Side-chain chemistry at a minibinder interface with a DNA alkylation repair protein

Target, a DNA alkylation repair protein or one domain of it: MENILNLINSLNGPNDIESLKAFKKISRMASKNPLIVEKYRSHLTEKLYHENQEICAYACWSAGIIGKKKPEWYTHSISRLFNLVNHSNDQIREYALFALGWIGRAKPELIEEHIDKIIDKHDDQCPEVRVSMIWASENIGNTKPDLFRNYIHIYEELLNDADKKVRSEAPEFFRVMGKNRPELVKNSIPKLKTKLNDAYHVTRVHSNGAIKTIEKNLKGD

Starting minibinder, 63 residues: GLTDQEIEDALYFMRKKGFLITSENVMEEIREFAREYLAEDDDDENDFTKYIRRLLRRVLAEE

Structure prediction before any mutation:
Amino acid sequence: MENILNLINSLNGPNDIESLKAFKKISRMASKNPLIVEKYRSHLTEKLYHENQEICAYACWSAGIIGKKKPEWYTHSISRLFNLVNHSNDQIREYALFALGWIGRAKPELIEEHIDKIIDKHDDQCPEVRVSMIWASENIGNTKPDLFRNYIHIYEELLNDADKKVRSEAPEFFRVMGKNRPELVKNSIPKLKTKLNDAYHVTRVHSNGAIKTIEKNLKGD
Amino acid sequence: GLTDQEIEDALYFMRKKGFLITSENVMEEIREFAREYLAEDDDDENDFTKYIRRLLRRVLAEE
């Protein structure tokens, strides 16, 4: 087992390559047991302001994997994460959305006032960012589906996205919503049915699962 | 062995769950994820996650 103090010293050192290596090790350890890094929390969150974009991107991702278990540790980082959602670097935008999604799943009150800033990334030029927006919506919608009641049409449009991974992930939003609020998404079933013949097998599987989940839970009411 | 499509499916799912690969040994990264993911319950199961779990069990069984 690696010495946490030595890893923290490397994280804070002047060499960005070694700092990133230490960050990756610290974050994987903390994803399993966050308490290992509890007294070093600020050392992790301050990297959200790092000028090296690779370290900044990894700080966002780290906030997601740790924040799913300890969302309260990121209360003061939320504003910065929302700024990073509009960063010029695609990976920073992607990982900022990843973090906000997992933090919002665990503690939606931290992000719910600004849910529109997450949803606004539905038309980001980078398909990985659009996928991350959908994943964030799934995560937050799992806990608080009503936040999305006025935005269903956006995810309907994503069913026809030019990128196959975006198209294949969009039905998962409907499946998650359909678990507890099927009435909010029941009118999307005809559009989901058009994806049952999609060329990409994941799209077909996800679309069928969404339809079945919505229909099942409409009957269970 | 996994097919190329099965590897792509696993890597996609790993990213969604927050497992970012850090080495070029892709199969060992998949095995590490499998040990962690299969050791815990996933309360958001669907047909795709059932497929992924079978894949991951097969990967560990070949180990």
């Amino acid at each position: 087992m690696e010495n946490i103090l030595n890893l923290i010293n490397s994280l804070n050192g002047p060499n960005d390559i070694e700092s990133l290596k230490a960050f990756k090790k610290i974050s994987r350890m903390a994803s399993k047991n966050p308490l290992i890094v509890e007294k070093y929390r600020s050392h992790l969150t301050e990297k959200l302001y790092h000028e090296n974009q690779e370290i900044c991107a990894y700080a966002c991702w780290s906030a997601g994997i740790i924040g799913k278990k300890k969302p309260e540790w990121y209360t003061h980082s939320i504003s910065r994460l929302f700024n990073l959602v509009n960063h010029s670097n695609d990976q920073i935008r992607e990982y900022a959305l990843f973090a906000l999604g997992w933090i919002g799943r665990a503690k939606p009150e931290l992000i719910e006032e600004h849910i529109d800033k997450i949803i606004d990334k539905h038309d980001d030029q980078c398909p990985e960012v659009r996928v991350s927006m959908i994943w964030a919506s799934e995560n937050i919608g799992n806990t608080k589906p009503d936040l999305f009641r006025n935005y269903i049409h956006i995810y309907e449009e994503l069913l026809n996205d030019a990128d196959k991974k975006v198209r294949s992930e969009a039905p998962e939003f409907f499946r998650v919503m359909g678990k507890n609020r099927p009435e909010l998404v029941k009118n999307s079933i005809p559009k989901l049915k058009t994806k049952l013949n999609d060329a990409y097998h994941v799209t077909r599987v996800h679309s069928n699962g969404a339809i079945k989940t919505i229909e099942k839970n409409l009957k269970g009411d | 062995g996994l097919t190329d499509q099965e590897i792509e499916d696993a890597l996609y799912f790993m990213r969604k769950k927050g497992f970012l690969i850090t080495s070029e040994n892709v199969m060992e990264e998949i095995r590490e994820f499998a040990r962690e993911y299969l050791a815990e319950d996933d309360d958001d199961e669907n047909d795709f996650t059932k497929y992924i779990r079978r894949l991951l069990r097969r990967v560990l069984a070949e180990e």

The site is almost entirely helical. On the target, an aromatic stretch including Trp61, Tyr95 and Trp135 is accompanied by acids such as Glu94, Glu138, Glu169 and Glu172, and by bases such as Lys24, Arg28, Lys32 and Arg175. The binder meets it with three helices and their connecting loops.

All structures and binding effects described here are computed predictions, and none has been measured. Each variant is compared with the parent, the best design up to that point. Substitutions always refer to the binder.

1. p.Lys16Arg+p.Lys17Gln, both in helix 1, is predicted to bind far worse than the starting design. Lys16 lies against target Trp135 and forms salt bridges with target Glu138, Glu169 and Glu172. Arg16 stays on Trp135 but leaves those acids for target Glu94, while position 17 loses its backbone hydrogen bond to target Lys68. Keeping a positive charge does not guarantee keeping its partners. The parent stays.

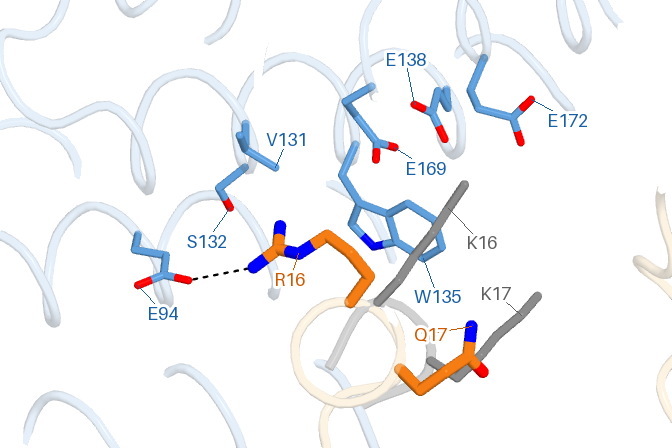
p.Lys16Arg+p.Lys17Gln near target Glu94, Trp135, Glu138, Glu169 and Glu172, with old side chains in gray, new ones in orange and target residues in blue. Each close-up shows one of several predicted models, with close polar atoms joined by dashes; the discussion ignores those that don't recur across predictions.

2. p.Arg15Tyr+p.Leu20Trp is predicted to weaken binding severely and is dropped. In the parent, Arg15 of helix 1 pairs with target Glu94, while Leu20, in the following loop, rests against target Tyr58 and Trp61. The variant cannot be placed reliably on the target, so the lost charge and the added bulk are only possible explanations.

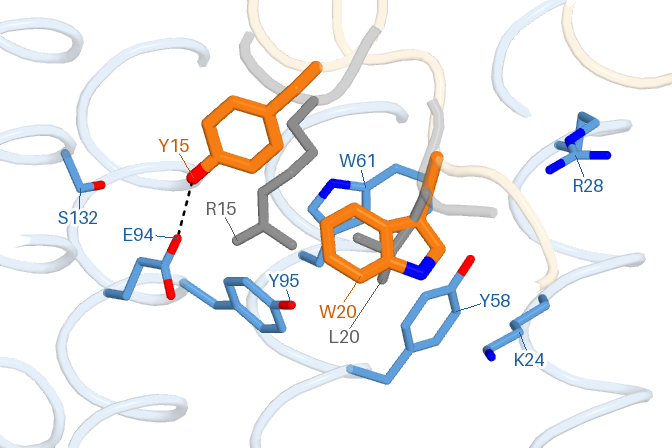
p.Arg15Tyr+p.Leu20Trp with target Arg28, Tyr58, Trp61 and Glu94.

3. For p.Leu20Ile+p.Asp43Ser+p.Asp47Glu, the prediction is much worse binding. Ile20 keeps target Trp61 but trades target Tyr58 for neighbors including Ser27 and Ile65. Ser43, in the loop before helix 3, gives up the salt bridge from Asp43 to target Arg105, and position 47 only grazes target Val205 either way. Both the altered hydrophobic shape and the missing acid could contribute. None of these is kept.

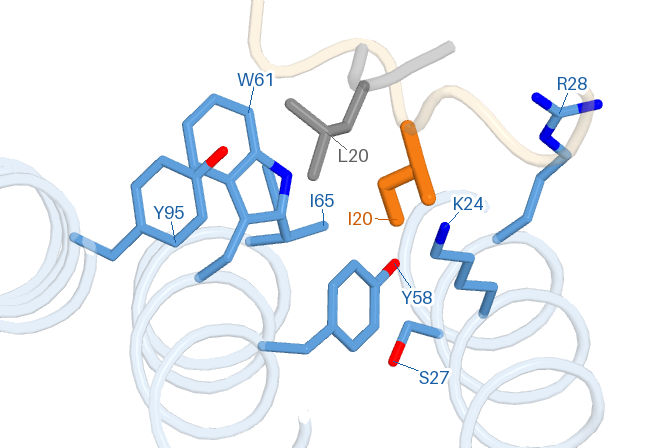
p.Leu20Ile with target Ser27, Arg28, Tyr58, Trp61 and Ile65.

4. p.Arg15Lys+p.Lys17Met+p.Gly18Val is predicted to be damaging. Yet Lys15 preserves the salt bridge to target Glu94, and Val18 settles against target Ile65, Phe98 and Trp102, which glycine hardly reaches. Against these, Met17 loses the backbone bond to target Lys68, and binder Asn46 lets go of target Glu172 and Arg175. Local packing gains may be outweighed by losses elsewhere, and the parent is retained.

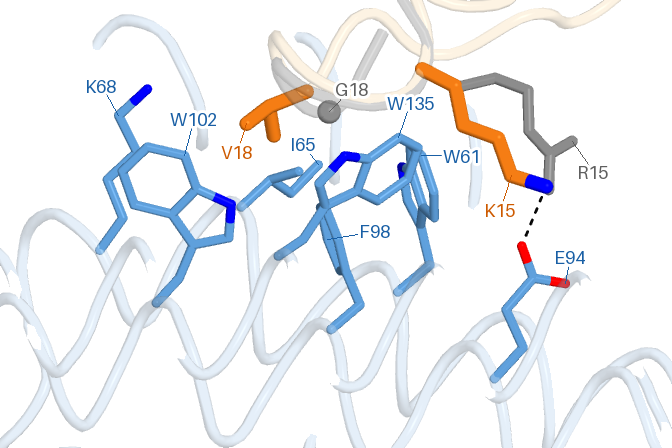
p.Arg15Lys+p.Gly18Val with target Trp61, Ile65, Glu94, Phe98, Trp102 and Trp135.

5. p.Leu11Glu+p.Thr22Glu+p.Tyr51Arg is predicted to strengthen binding. Like the threonine it replaces, loop residue Glu22 lies against target Lys24, and it adds a salt bridge to target Arg28. Position 11 in helix 1 stays clear of the target, Arg51 in helix 3 just brushes target His201 and Val205, and binder Arg15 gains contact with target Trp135. An acid facing a basic patch is a plausible source of the gain, though no variant isolates it. All three substitutions enter the new parent.

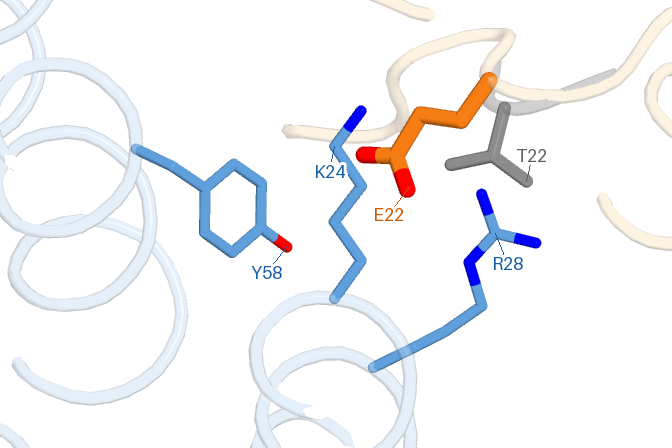
p.Thr22Glu with target Lys24, Arg28 and Tyr58.

6. With p.Arg15His+p.Glu32Arg, the binder is predicted to bind worse. His15 touches target Trp61 and Trp135, but this shorter, mostly neutral side chain loses the salt bridge to target Glu94. In helix 2, Arg32 puts a positive charge beside target Arg28, formerly the partner of Glu32. Binder Phe19 and Leu20 also lose their hold on Arg28. Both substitutions plausibly spoil the charge match, and neither is kept.

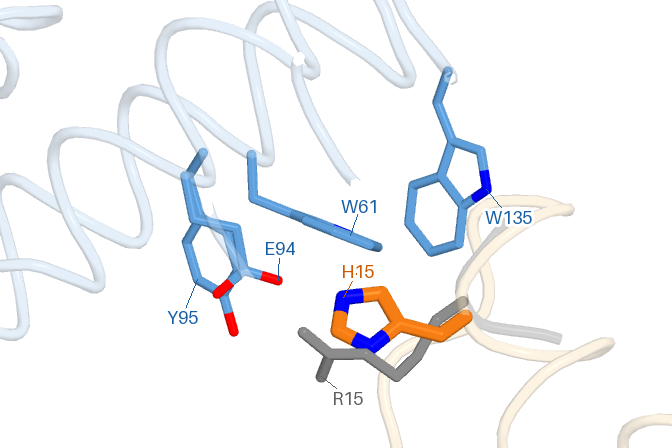
p.Arg15His with target Trp61, Glu94, Tyr95 and Trp135.

7. A large loss of binding is predicted for p.Glu8Asp+p.Asp9Ser+p.Lys16Met, all in helix 1. Asp8 maintains the salt bridge to target Lys165, and position 9 is marginal before and after. Met16 still lies against target Trp135 but has no charge to offer target Glu138, Glu169 and Glu172, and binder Tyr12 and Arg15 lose their packing against Trp135. This suggests that the hydrocarbon part of lysine is not enough at position 16. The parent stands.

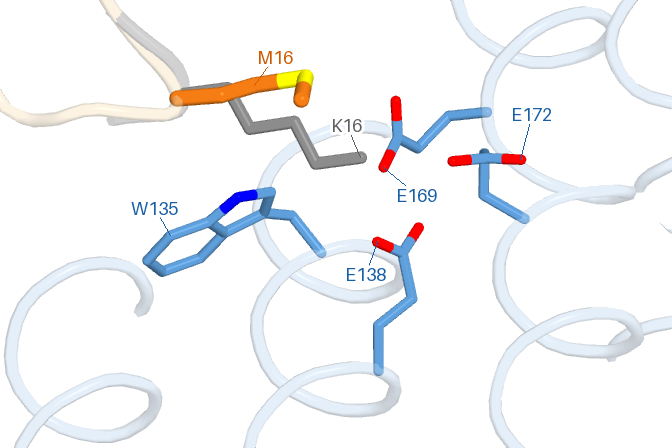
p.Lys16Met with target Trp135, Glu138, Glu169 and Glu172.

8. p.Gly18Leu+p.Leu20Phe+p.Glu45Asp is predicted to be highly damaging and is discarded. In the parent, Gly18 and Leu20 sit near target Trp61, and loop residue Glu45 only skims target Arg175. No trustworthy bound arrangement emerges for the variant. Enlarging both residues near Trp61 may crowd the loop, but there are no new contacts against which to check that idea.

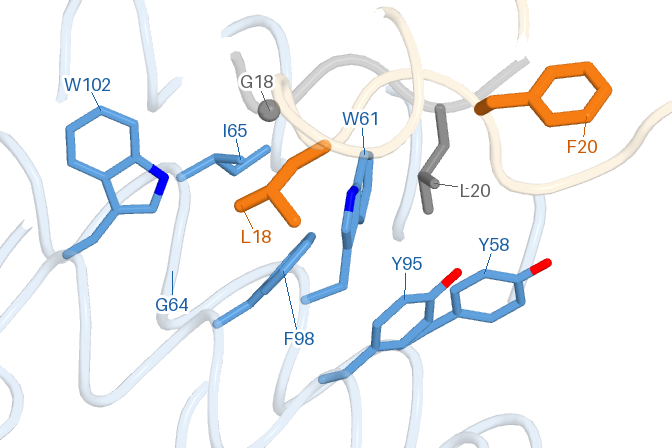
p.Gly18Leu+p.Leu20Phe with target Tyr58, Trp61, Ile65, Tyr95 and Phe98.

9. The loop variant p.Phe19Tyr+p.Glu22Pro+p.Glu45Asp is predicted to bind much worse. Tyr19 leaves target Arg28, where Phe19 rested, and Pro22 loses both target Lys24 and the salt bridge to Arg28. Asp45 gives up only a faint contact. Proline removes a charge and restricts the backbone, so a reshaped loop is a reasonable inference, and binder Tyr12 and Arg15 also lose packing against target Trp135. Nothing carries forward.

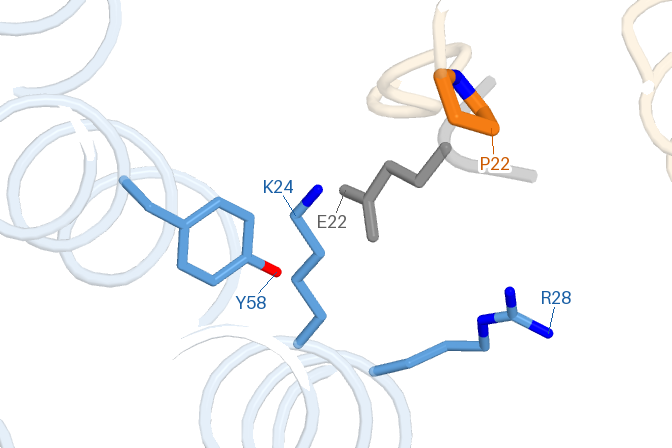
p.Glu22Pro with target Lys24, Arg28 and Tyr58.

10. p.Lys17Arg+p.Leu20Arg+p.Ser23Gly is predicted to weaken binding. Position 17 loses its backbone bond to target Lys68, and Arg20 exchanges target Trp61 and a backbone bond to target Arg28 for contact with target Gln91. Loop position 23 is off the interface in both forms. A long, charged side chain appears to be a poor replacement for leucine on this aromatic surface. The parent is unchanged.

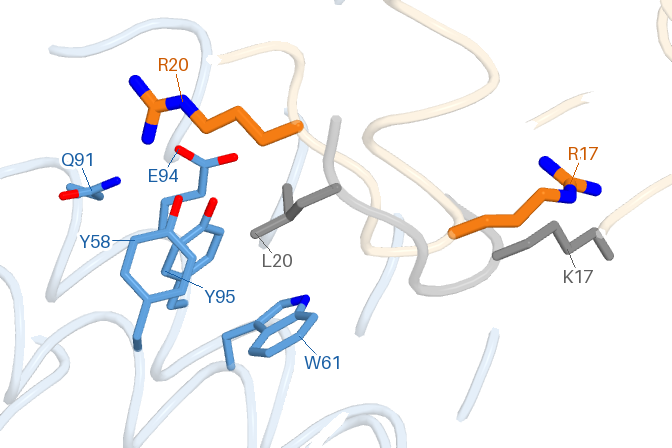
p.Lys17Arg+p.Leu20Arg with target Tyr58, Trp61, Gln91, Glu94 and Tyr95.

11. p.Asn46Ser+p.Arg51Val is predicted to be advantageous. Loop residue Ser46 stays against target Arg175 but lacks the hydrogen bond from Asn46 to target Glu172, and Val51 withdraws from target His201 and Val205. Binder Glu22 switches its salt bridge from target Arg28 to Lys24. These contacts do not explain the gain. Both substitutions join the parent, in which Leu20 now lies against target Trp61 and Tyr95.

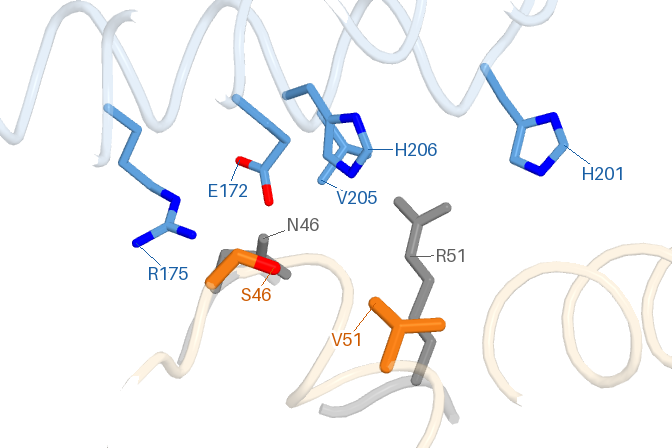
p.Asn46Ser+p.Arg51Val with target Glu172, Arg175, His201 and Val205.

12. Binding is predicted to weaken sharply with p.Asp9His+p.Arg15Phe+p.Lys16Asn. The parent's Asp9 hydrogen-bonds to target His201, while Arg15 and Lys16 pair with the acids around target Trp135. The variant has no dependable modelled position. Removing both positive charges from this part of helix 1 is a likely cause, although the substitutions cannot be separated. It is set aside.

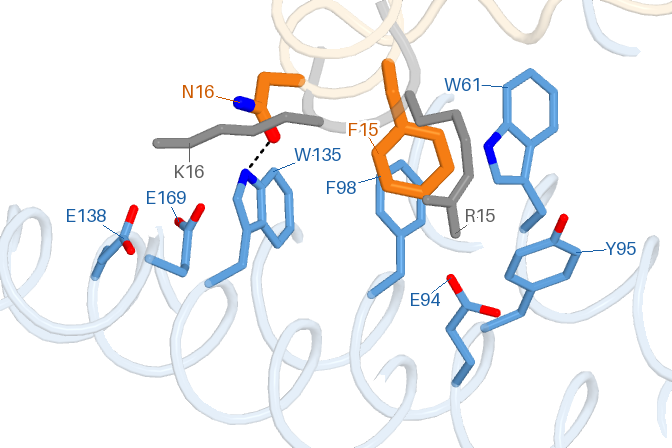
p.Arg15Phe+p.Lys16Asn with target Glu94, Trp135, Glu138 and Glu169.

13. p.Leu20Arg+p.Ser46Asp is predicted to bind far worse. Arg20 keeps target Trp61 and Tyr95, even hydrogen-bonding to the latter, but brings its charge near target Lys24. Asp46 gains a salt bridge to target Arg175 while approaching the negative target Glu172. Binder Tyr12 also loses target Trp135, and binder Lys16 loses target Glu138. Each new charge meets a neighbor of the same sign, which may cancel the benefit of the new bonds. The parent stays.

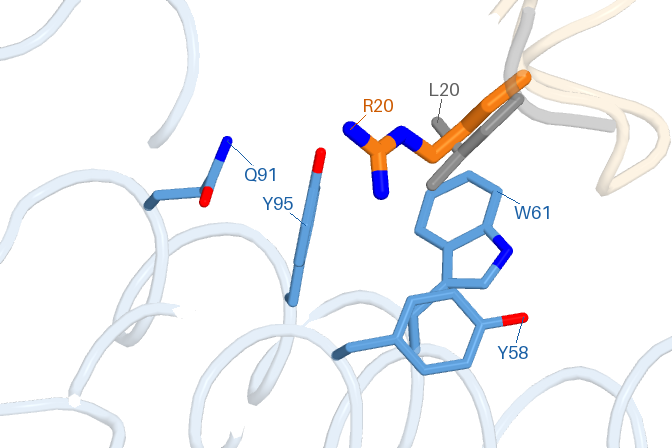
p.Leu20Arg with target Tyr58, Trp61, Gln91 and Tyr95.

14. p.Tyr12Lys+p.Leu20Gln is predicted to be severely damaging and is not adopted. Tyr12 of helix 1 nestles among target Val131, Trp135 and Lys165, with hydrogen bonds to Trp135 and target Glu169. Lysine cannot reproduce that combination of ring and hydroxyl, and glutamine makes position 20 polar. The variant's placement is too uncertain to show what either new side chain does.

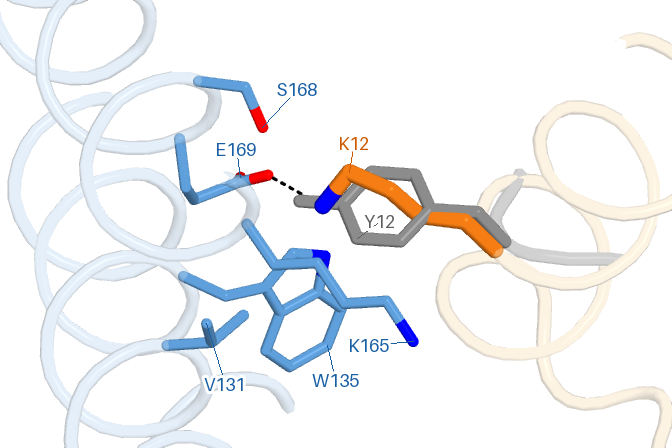
p.Tyr12Lys with target Val131, Trp135, Lys165 and Glu169.

15. p.Glu36Asp+p.Ala39Asp, in helix 2, is predicted to be tolerated, with essentially no change in binding. Asp36 preserves the salt bridge to target Lys32, and position 39 makes no lasting contact in either form. Position 36 therefore seems to accept either length of acid. With no gain, the parent is retained.

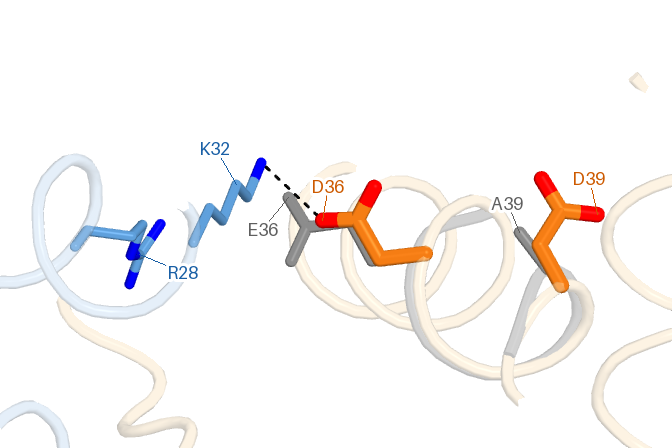
p.Glu36Asp+p.Ala39Asp with target Arg28 and Lys32.

16. For p.Glu8Leu+p.Leu20Tyr, much weaker binding is predicted. Leucine at position 8 cannot form the parent's salt bridge to target Lys165, and tyrosine puts a ring where Leu20 meets target Trp61 and Tyr95. As with tryptophan and phenylalanine at position 20, no credible complex emerges. This hints at a size limit, though each case includes other substitutions. The variant is dropped.

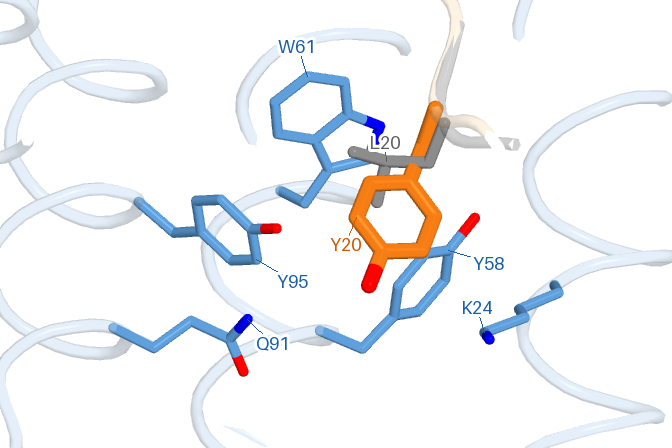
p.Leu20Tyr with target Lys24, Tyr58, Trp61 and Tyr95.

17. p.Leu20Gln+p.Glu32Arg is predicted to bind worse. Gln20 keeps target Trp61 but replaces packing against target Tyr95 with a hydrogen bond. Arg32 again faces the positive target Arg28, binder Phe19 again loses that residue, and binder Glu22 shifts to it from target Lys24. The resemblance to variant 6 suggests repulsion at position 32, with the polar Gln20 possibly adding to the cost. The parent stands.

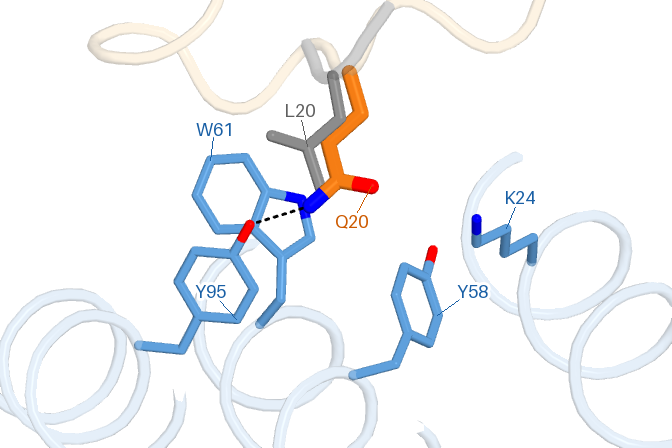
p.Leu20Gln with target Lys24, Tyr58, Trp61 and Tyr95.

The best design overall is variant 11, which carries p.Leu11Glu+p.Thr22Glu+p.Asn46Ser+p.Tyr51Val relative to the start. It is predicted to bind better than the starting design, with a confidently modelled interface.

Final minibinder: GLTDQEIEDAEYFMRKKGFLIESENVMEEIREFAREYLAEDDDDESDFTKVIRRLLRRVLAEE

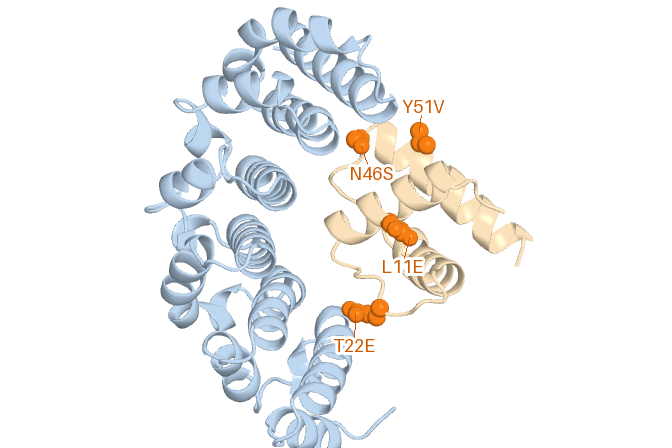
The whole final complex, with the target in pale blue, the binder in pale orange and the side chains that differ from the start as orange spheres.

For this target, the predictions favor a helix 1 that combines packing with well-placed charge: Tyr12 against target Trp135, Arg15 paired with target Glu94, and Lys16 reaching target Glu138, Glu169 and Glu172. In the following loop, they favor a small Gly18, Phe19 against target Arg28, and a medium-sized aliphatic Leu20 against target Trp61 and Tyr95. Every variant that replaces Leu20 is predicted to bind worse, although none replaces it alone.

Around this center, the predictions favor acids facing the target's bases: binder position 8 at Lys165, 22 at Lys24 or Arg28, 32 at Arg28, 36 at Lys32, 43 at Arg105, and 44 at Arg175 and Lys179. Binder Phe48 adds packing against target Val202 and His206, and a small, neutral residue appears to suit position 46. The predictions argue against removing the positive charge at 15 or 16, placing a ring or a polar group at 20, putting proline at 22, or introducing a charge beside a target residue of the same sign.